Engineer: The target is a proteobacterial DNA ligase, possibly just one domain: MNDVEFQVGRTGAITPVAKLEPVFVAGVTVSNATLHNGDEIERLNIAIGDTVVIRRAGDVIPQIIGVLHERRPDNAKPIIFPTNCPVCDSQIIRIEGEAVARCTGGLFCAAQRKEALKHFVSRKAMDIDGVGGKLIEQLVDRELIHTPADLFKLDLTTLTRLERMGAKSAENALNSLENAKSTTLARFILL

The starting design is a 63-residue minibinder: DNKRYEKAKKILQRERSKITKKESKEVAKYIKQMFSDLKKGKLNEKQMRNLNTLLMLVSKALQ

Folding the sequences together gives this model.
């Protein structure tokens, strides 16, 4: 395990992700594995530099299930769980009784904004077929959107300036956004 | 108007199974009006925040 990255989810959840030497397992290259939370890091007694045992079952994200402590190098470094969000520097808190620590930044946190908007367009939510996660990432990274309503203000000129966005792809995205105004509300009415 | 927003918000904060068909139609009608106003550039900053709140709540209800 070469490093640990602390990822910020759409709810502010802080997830430790181990960065591994790439390994080919079951037809795929694995270079990341989840540590789930700070309690799991403590339970495993894991350090940066450790040799780890990973498990991958089906399409599930690989996870660390054990540590080979006898192989620990002399220069192993402890994993320090952050007190402030690595993205927006807002305070990280953990509510008593919960395993997951959370950034308090909300939509002011760029990572939470990106993940929340990716979820918003996804099949589990608004199901905007022409607007994918990579498009959302570009729009957020370029500060062209901050909120869901900003999606519905986009125009052709803005979209055609993006990487991998030609006029046809931009028109398809705008048509999907327009259709979502009616088709998604119809889905809501049928609840 | 702020009363329509608060009513729509209150309806959407309830469990999905407890929202009546009449209530869901009322919410949808209000949101469609807000989309029309957005297209016309008629939403102020407060109304934009209100639209965003309702869109996130609808997104959650569809989950």
């Amino acid at each position: 395990m070469n490093d640990v990255e602390f990822q910020v989810g759409r709810t502010g959840a802080i997830t430790p992700v181990a960065k591994l030497e790439p390994v080919f397992v079951a037809g795929v290259t694995v270079s990341n594995a989840t540590l789930h939370n700070g309690d799991e890091i403590e339970r495993l007694n894991i350090a940066i530099g450790d040799t780890v045992v990973i498990r991958r079952a089906g399409d599930v994200i690989p996870q660390i299930i054990g540590v080979l402590h006898e192989r620990r190098p002399d220069n192993a470094k402890p994993i320090i769980f952050p007190t402030n969000c690595p993205v927006c520097d807002s305070q990280i808190i953990r509510i008593e009784g919960e395993a997951v620590a959370r950034c308090t930044g909300g939509l002011f946190c760029a990572a939470q904004r990106k993940e929340a908007l990716k979820h918003f367009v996804s099949r589990k939510a608004m199901d905007i077929d022409g607007v994918g996660g990579k498009l959302i990432e570009q729009l957020v990274d370029r500060e062209l959107i901050h909120t869901p309503a900003d999606l519905f203000k986009l125009d052709l000129t803005t979209l055609t300036r993006l990487e991998r966005m030609g006029a046809k792809s931009a028109e398809n995205a705008l048509n999907s956004l327009e259709n979502a105004k009616s088709t998604t509300l119809a889905r809501f009415i049928l609840l | 108007d702020n009363k329509r927003y608060e009513k729509a918000k209150k309806i959407l904060q309830r469990e999905r199974s407890k929202i009546t068909k009449k209530e869901s139609k009322e919410v949808a009608k209000y949101i469609k009006q807000m989309f029309s106003d957005l297209k016309k550039g008629k939403l102020n900053e407060k109304q934009m925040r209100n639209l965003n709140t309702l869109l996130m709540l609808v997104s959650k209800a569809l989950q």

How does it sit?

Analyst: Mostly on its second and third helices. Binder helix 2 lies against the target's Phe152, Leu185, Phe188 and Ile189, while helix 3 runs past Thr147, Pro148, Ala149 and Phe120. The complexes are models, and every outcome is computed from them, not measured.

Engineer: The opening round changes binder Leu55 to Phe, in helix 3. What happens?

Analyst: It is predicted to bind far worse. Leucine rests against the target's Phe120, Pro148 and Ala149. Phenylalanine keeps these and reaches Phe152, but binder Leu51 and Asn52 stop packing against Ala149, and Ala61 leaves Phe188. The ring probably crowds the helix out of position.

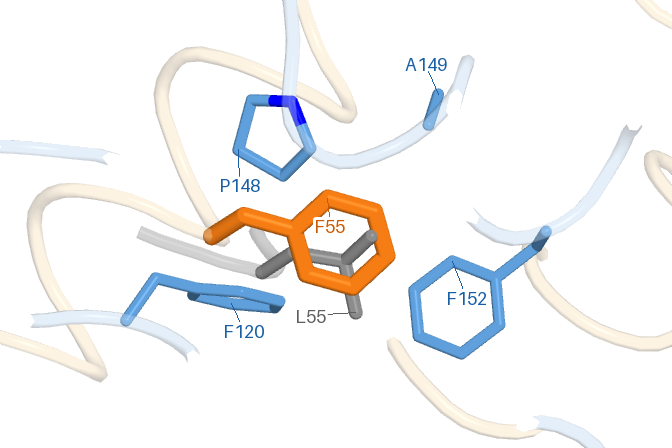
Binder Leu55 to Phe, old side chain gray and new orange, with target Phe120, Pro148, Ala149 and Phe152 in blue. In every panel, a dashed line is a polar contact in that particular model; the text goes by what most predictions agree on, which may be fewer bonds.

Engineer: And Asn52 to Glu, on the same helix?

Analyst: The modelled interface deteriorates sharply. Asparagine hydrogen-bonds to the target's Thr147 and the backbone of Ala149. Glutamate cannot be placed reliably, so any explanation is tentative, but it is longer, charged and unable to donate a hydrogen bond.

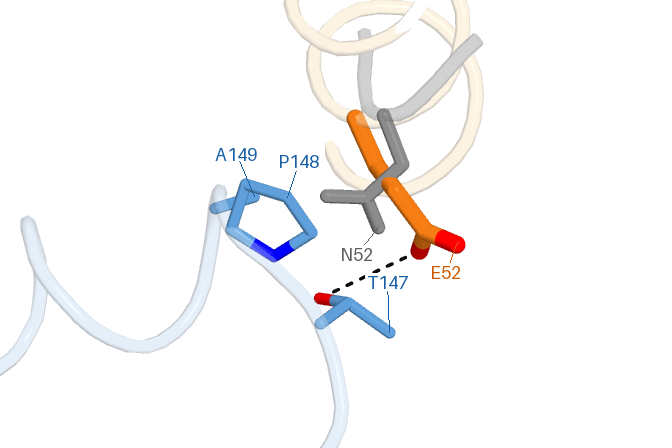
Binder Asn52 to Glu, with target Thr147, Pro148 and Ala149.

Engineer: What about Met56 to Thr, also in helix 3?

Analyst: It underperforms in silico. Methionine lies against target Pro148, which the shorter threonine only grazes. Contacts appear elsewhere, but apparently don't make up for the lost reach. The starting design remains the incumbent.

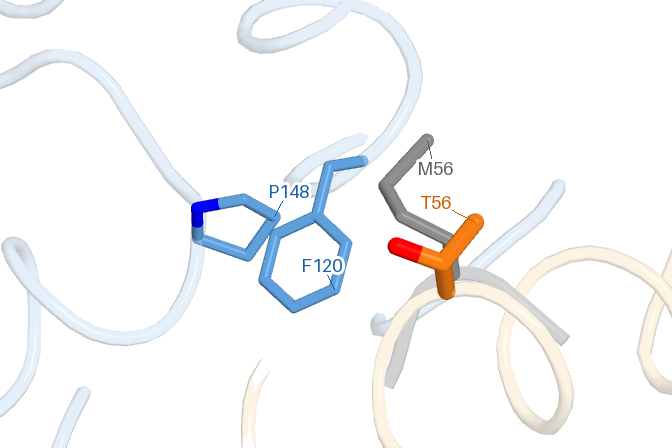
Binder Met56 to Thr, with target Phe120 and Pro148.

Engineer: How does Ser24 to Arg fare, in helix 2?

Analyst: This is expected to be a stronger binder, and it becomes the incumbent. Serine touches only the target's Phe188. Arginine extends along Phe188, Ile189 and Leu191 and hydrogen-bonds to the backbone of Phe188 and Ile189. A long side chain tipped with donors seems well suited to the carbonyls where this target helix ends.

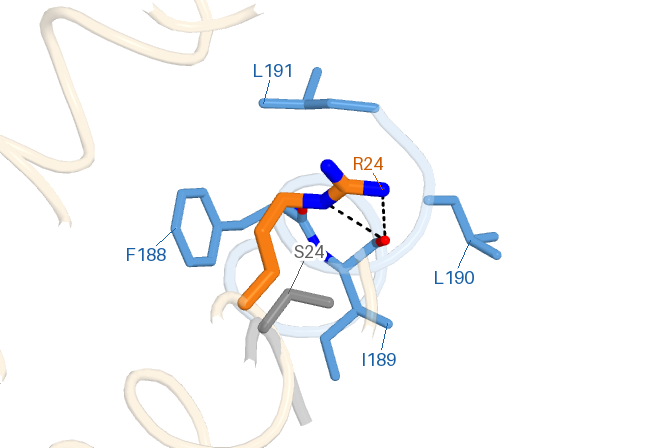
Binder Ser24 to Arg, with target Phe188, Ile189, Leu190 and Leu191.

Engineer: With Arg24 in place, what does Ser59 to Pro do?

Analyst: The modelled interaction gets much weaker. This helix 3 position trades the target's Phe120 for Ala125, while binder Val58 leaves Phe188 and Leu62 leaves Leu191. Proline lacks a backbone amide hydrogen, so it likely distorts the helix.

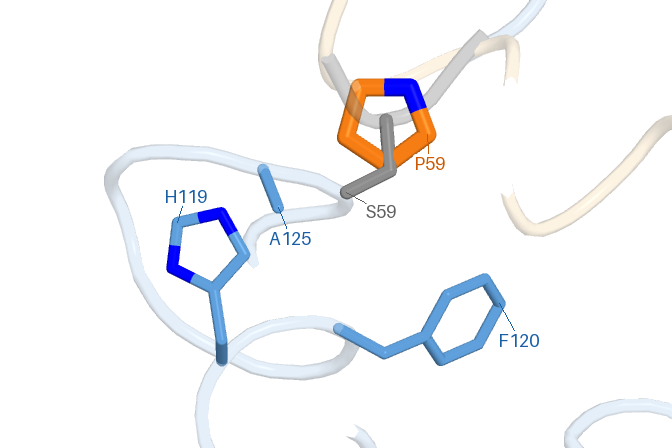
Binder Ser59 to Pro, with target His119, Phe120 and Ala125.

Engineer: And Leu62 to Thr, near that helix's end?

Analyst: That is predicted to bind much worse. Leucine nestles among the target's Ala125, Arg187, Phe188 and Leu191. Threonine retains Phe188 and Leu191 and hydrogen-bonds to the Ala125 backbone, but no longer packs against Ala125 or Arg187. The new bond seems a poor exchange for nonpolar bulk.

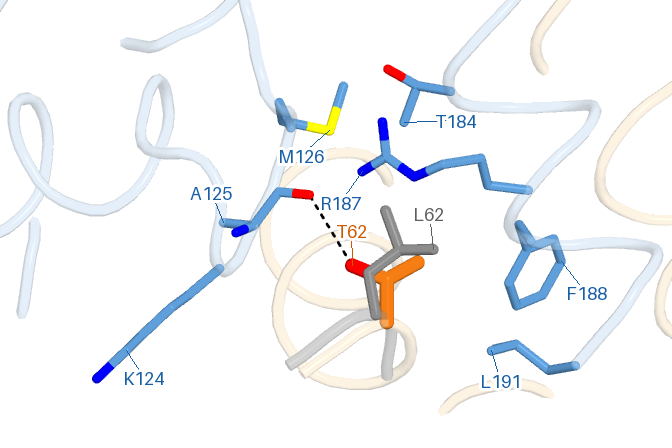
Binder Leu62 to Thr, with target Ala125, Arg187, Phe188 and Leu191.

Engineer: Back at position 55, what about Leu55 to Trp?

Analyst: It underperforms badly in silico. Tryptophan keeps the target's Phe120 but leaves Pro148 for Met126, Lys181, Thr184 and Leu185. Binder Ser59 loses Phe120, and Gln63 loses His119. As with phenylalanine, a bulky ring appears to gain contacts at its neighbors' expense.

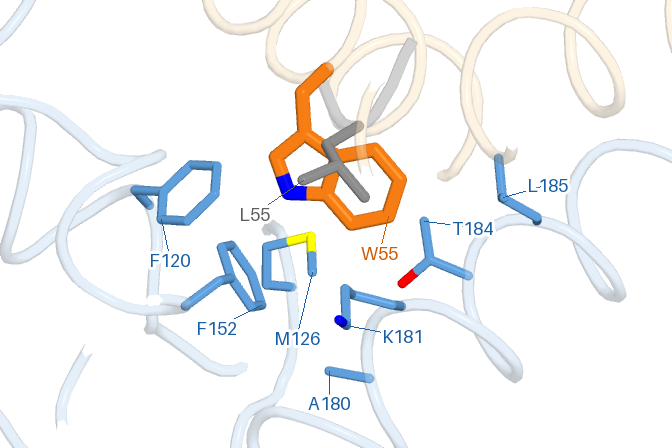
Binder Leu55 to Trp, with target Phe120, Met126, Lys181, Thr184 and Leu185.

Engineer: What comes of Met48 to Glu, earlier in helix 3?

Analyst: The modelled interface improves, and Glu48 joins Arg24 in the incumbent. Methionine merely brushes the target's Ala149, Asp150 and Lys153. Glutamate settles against Ala149 and forms a salt bridge with Lys153. That pairing plausibly outweighs the nearby negative charge of Asp150 and the loss of binder Gln63's hydrogen bond to His119.

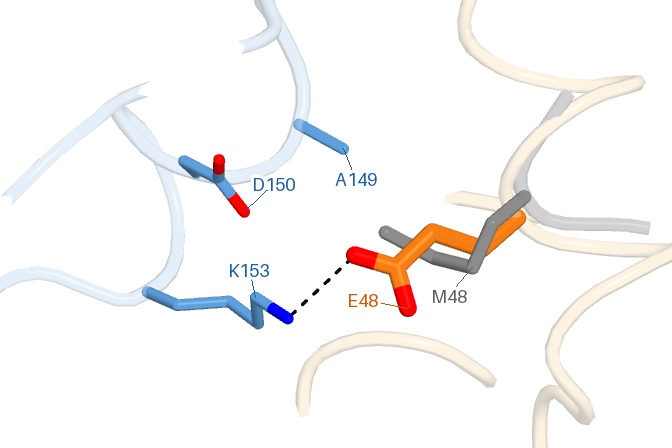
Binder Met48 to Glu, with target Ala149, Asp150 and Lys153.

Engineer: And Val58 to Leu, further along?

Analyst: It outperforms the incumbent in silico and replaces it. Valine contacts the target's Phe188, and leucine also reaches Met126. Binder Ser59 meets Met126 too, and Gln63 regains its bond to His119, though some packing elsewhere is lost. Leucine's extra reach and greater preference for helices may both help.

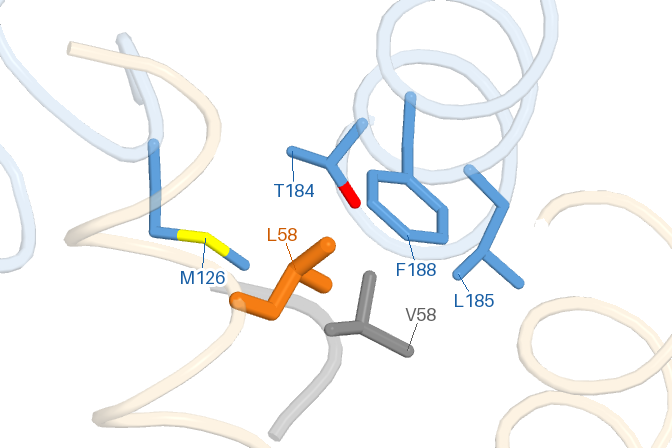
Binder Val58 to Leu, with target Met126, Thr184, Leu185 and Phe188.

Engineer: With those three substitutions carried forward, how does Phe35 to Leu do in helix 2?

Analyst: It is expected to be a weaker binder. Both side chains touch the target's Phe152 and Lys181, so the partners alone don't explain it. The ring may cover them more fully. Binder Glu48 also slips off Ala149, and Asn52 off Pro148.

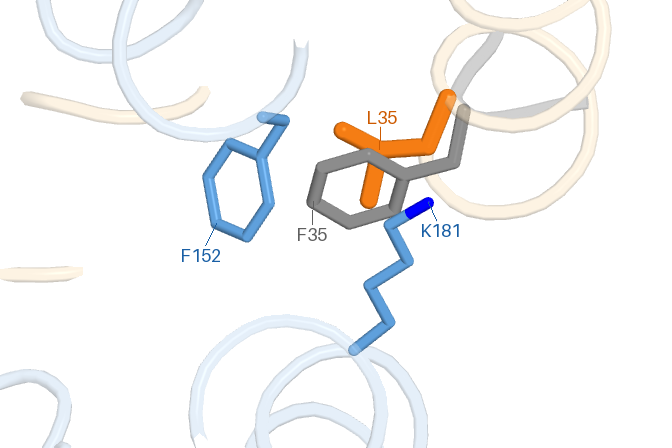
Binder Phe35 to Leu, with target Phe152 and Lys181.

Engineer: And Phe35 to Ala?

Analyst: The modelled interaction weakens greatly. Alanine keeps target Lys181 but cannot reach Phe152, and binder Arg24 loses its bonds to the backbone of Phe188 and Ile189. Taken with leucine, this suggests that the smaller the side chain here, the poorer the fit.

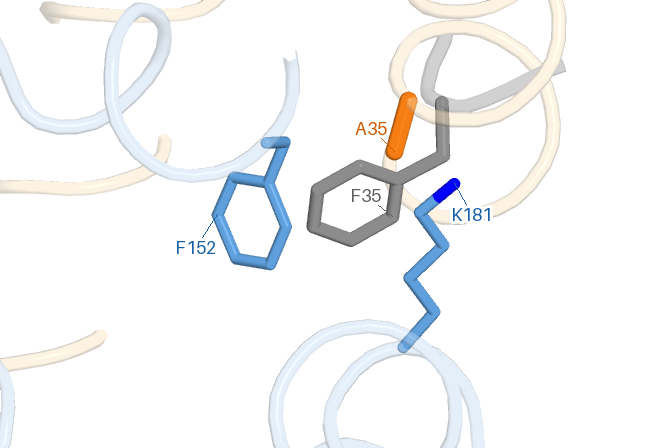
Binder Phe35 to Ala, with target Phe152 and Lys181.

Engineer: Over in helix 1, what about Gln13 to Glu?

Analyst: Predicted binding is about the same, so the incumbent stays. Glutamine's backbone hydrogen-bonds to that of target Glu96, whereas glutamate has no lasting contact. That bond to a target loop seems to contribute little.

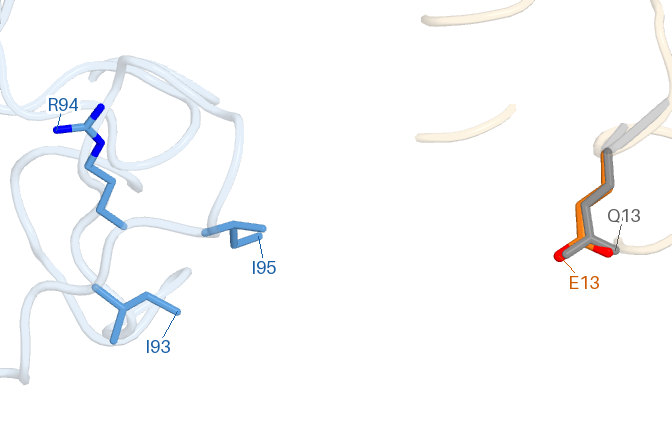
Binder Gln13 to Glu, with target Ile93, Arg94 and Ile95.

Engineer: And Glu15 to Pro, in the following loop?

Analyst: The modelled interaction is essentially unchanged, and the substitution isn't kept. Glutamate leans on target Glu96, and proline finds no consistent partner. That contact looks dispensable, and a loop probably accommodates proline more easily than a helix does.

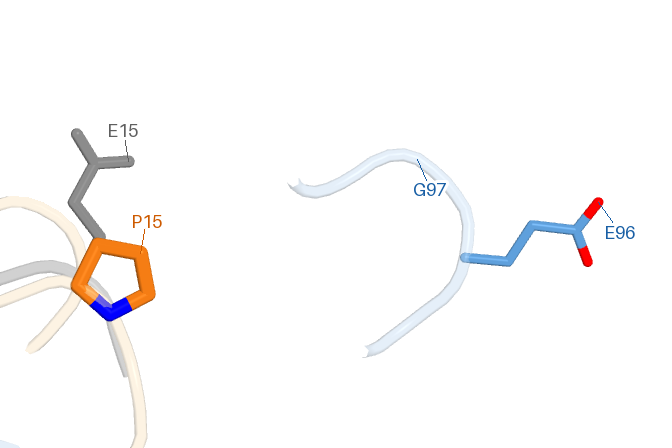
Binder Glu15 to Pro, with target Glu96 and Gly97.

Engineer: Returning to helix 3, how does Asn52 to Tyr fare?

Analyst: It is expected to be a far weaker binder. Tyrosine touches the target's Leu107 and Pro148 but gives up the hydrogen bonds to Thr147 and Ala149. Together with glutamate, it suggests this spot needs asparagine's short reach and bonding geometry.

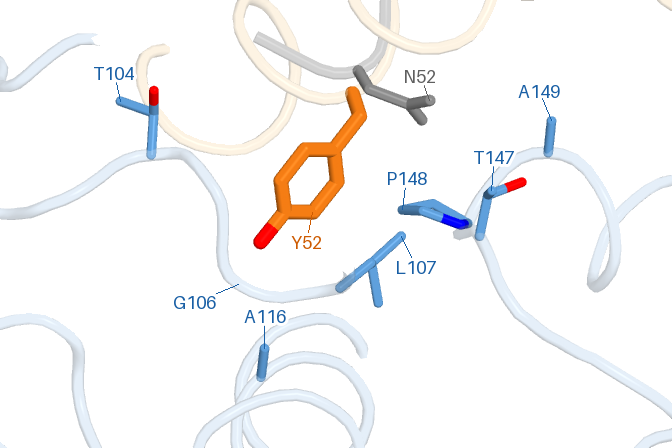
Binder Asn52 to Tyr, with target Leu107, Thr147, Pro148 and Ala149.

Engineer: What about Arg14 to Ala, in the loop after helix 1?

Analyst: It performs about level with the incumbent in silico and isn't adopted. Arginine only skims the target's Ile95 and Glu96, and alanine makes no persistent contact, so there was probably little to lose.

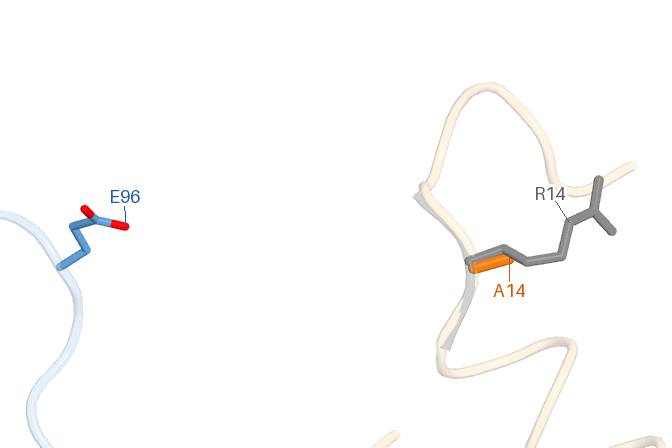
Binder Arg14 to Ala, with target Glu96.

Engineer: Which design comes out best overall?

Analyst: The one combining Ser24 to Arg, Met48 to Glu and Val58 to Leu. It is predicted to bind far better than the start, with a confidently modelled interface: DNKRYEKAKKILQRERSKITKKERKEVAKYIKQMFSDLKKGKLNEKQERNLNTLLMLLSKALQ

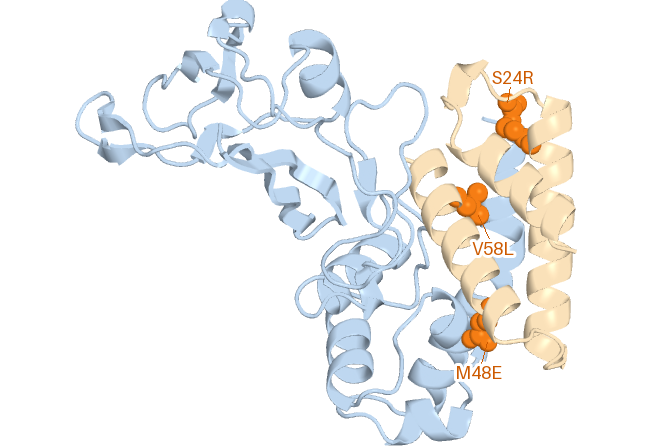
The whole final complex, target pale blue and binder pale orange, with side chains that differ from the start as orange spheres.

Engineer: So what does this target want from a binder?

Analyst: The predictions favor a fitted nonpolar face on binder helices 2 and 3. That means an aromatic ring at 35 against the target's Phe152, leucine at 55 against Phe120 and Pro148, methionine's reach at 56, and leucines at 58 and 62 around Phe188.

They also favor well-placed polar groups: binder Asn52 bonding to target Thr147 and Ala149, Arg24 reaching the backbone around Phe188, and Glu48 pairing with Lys153. Binder positions 13 to 15 appear tolerant, although each has only one substitution to judge by.

The models argue against aromatic bulk at binder position 55, glutamate or tyrosine at 52, proline at 59, and smaller side chains at 35, 56 or 62.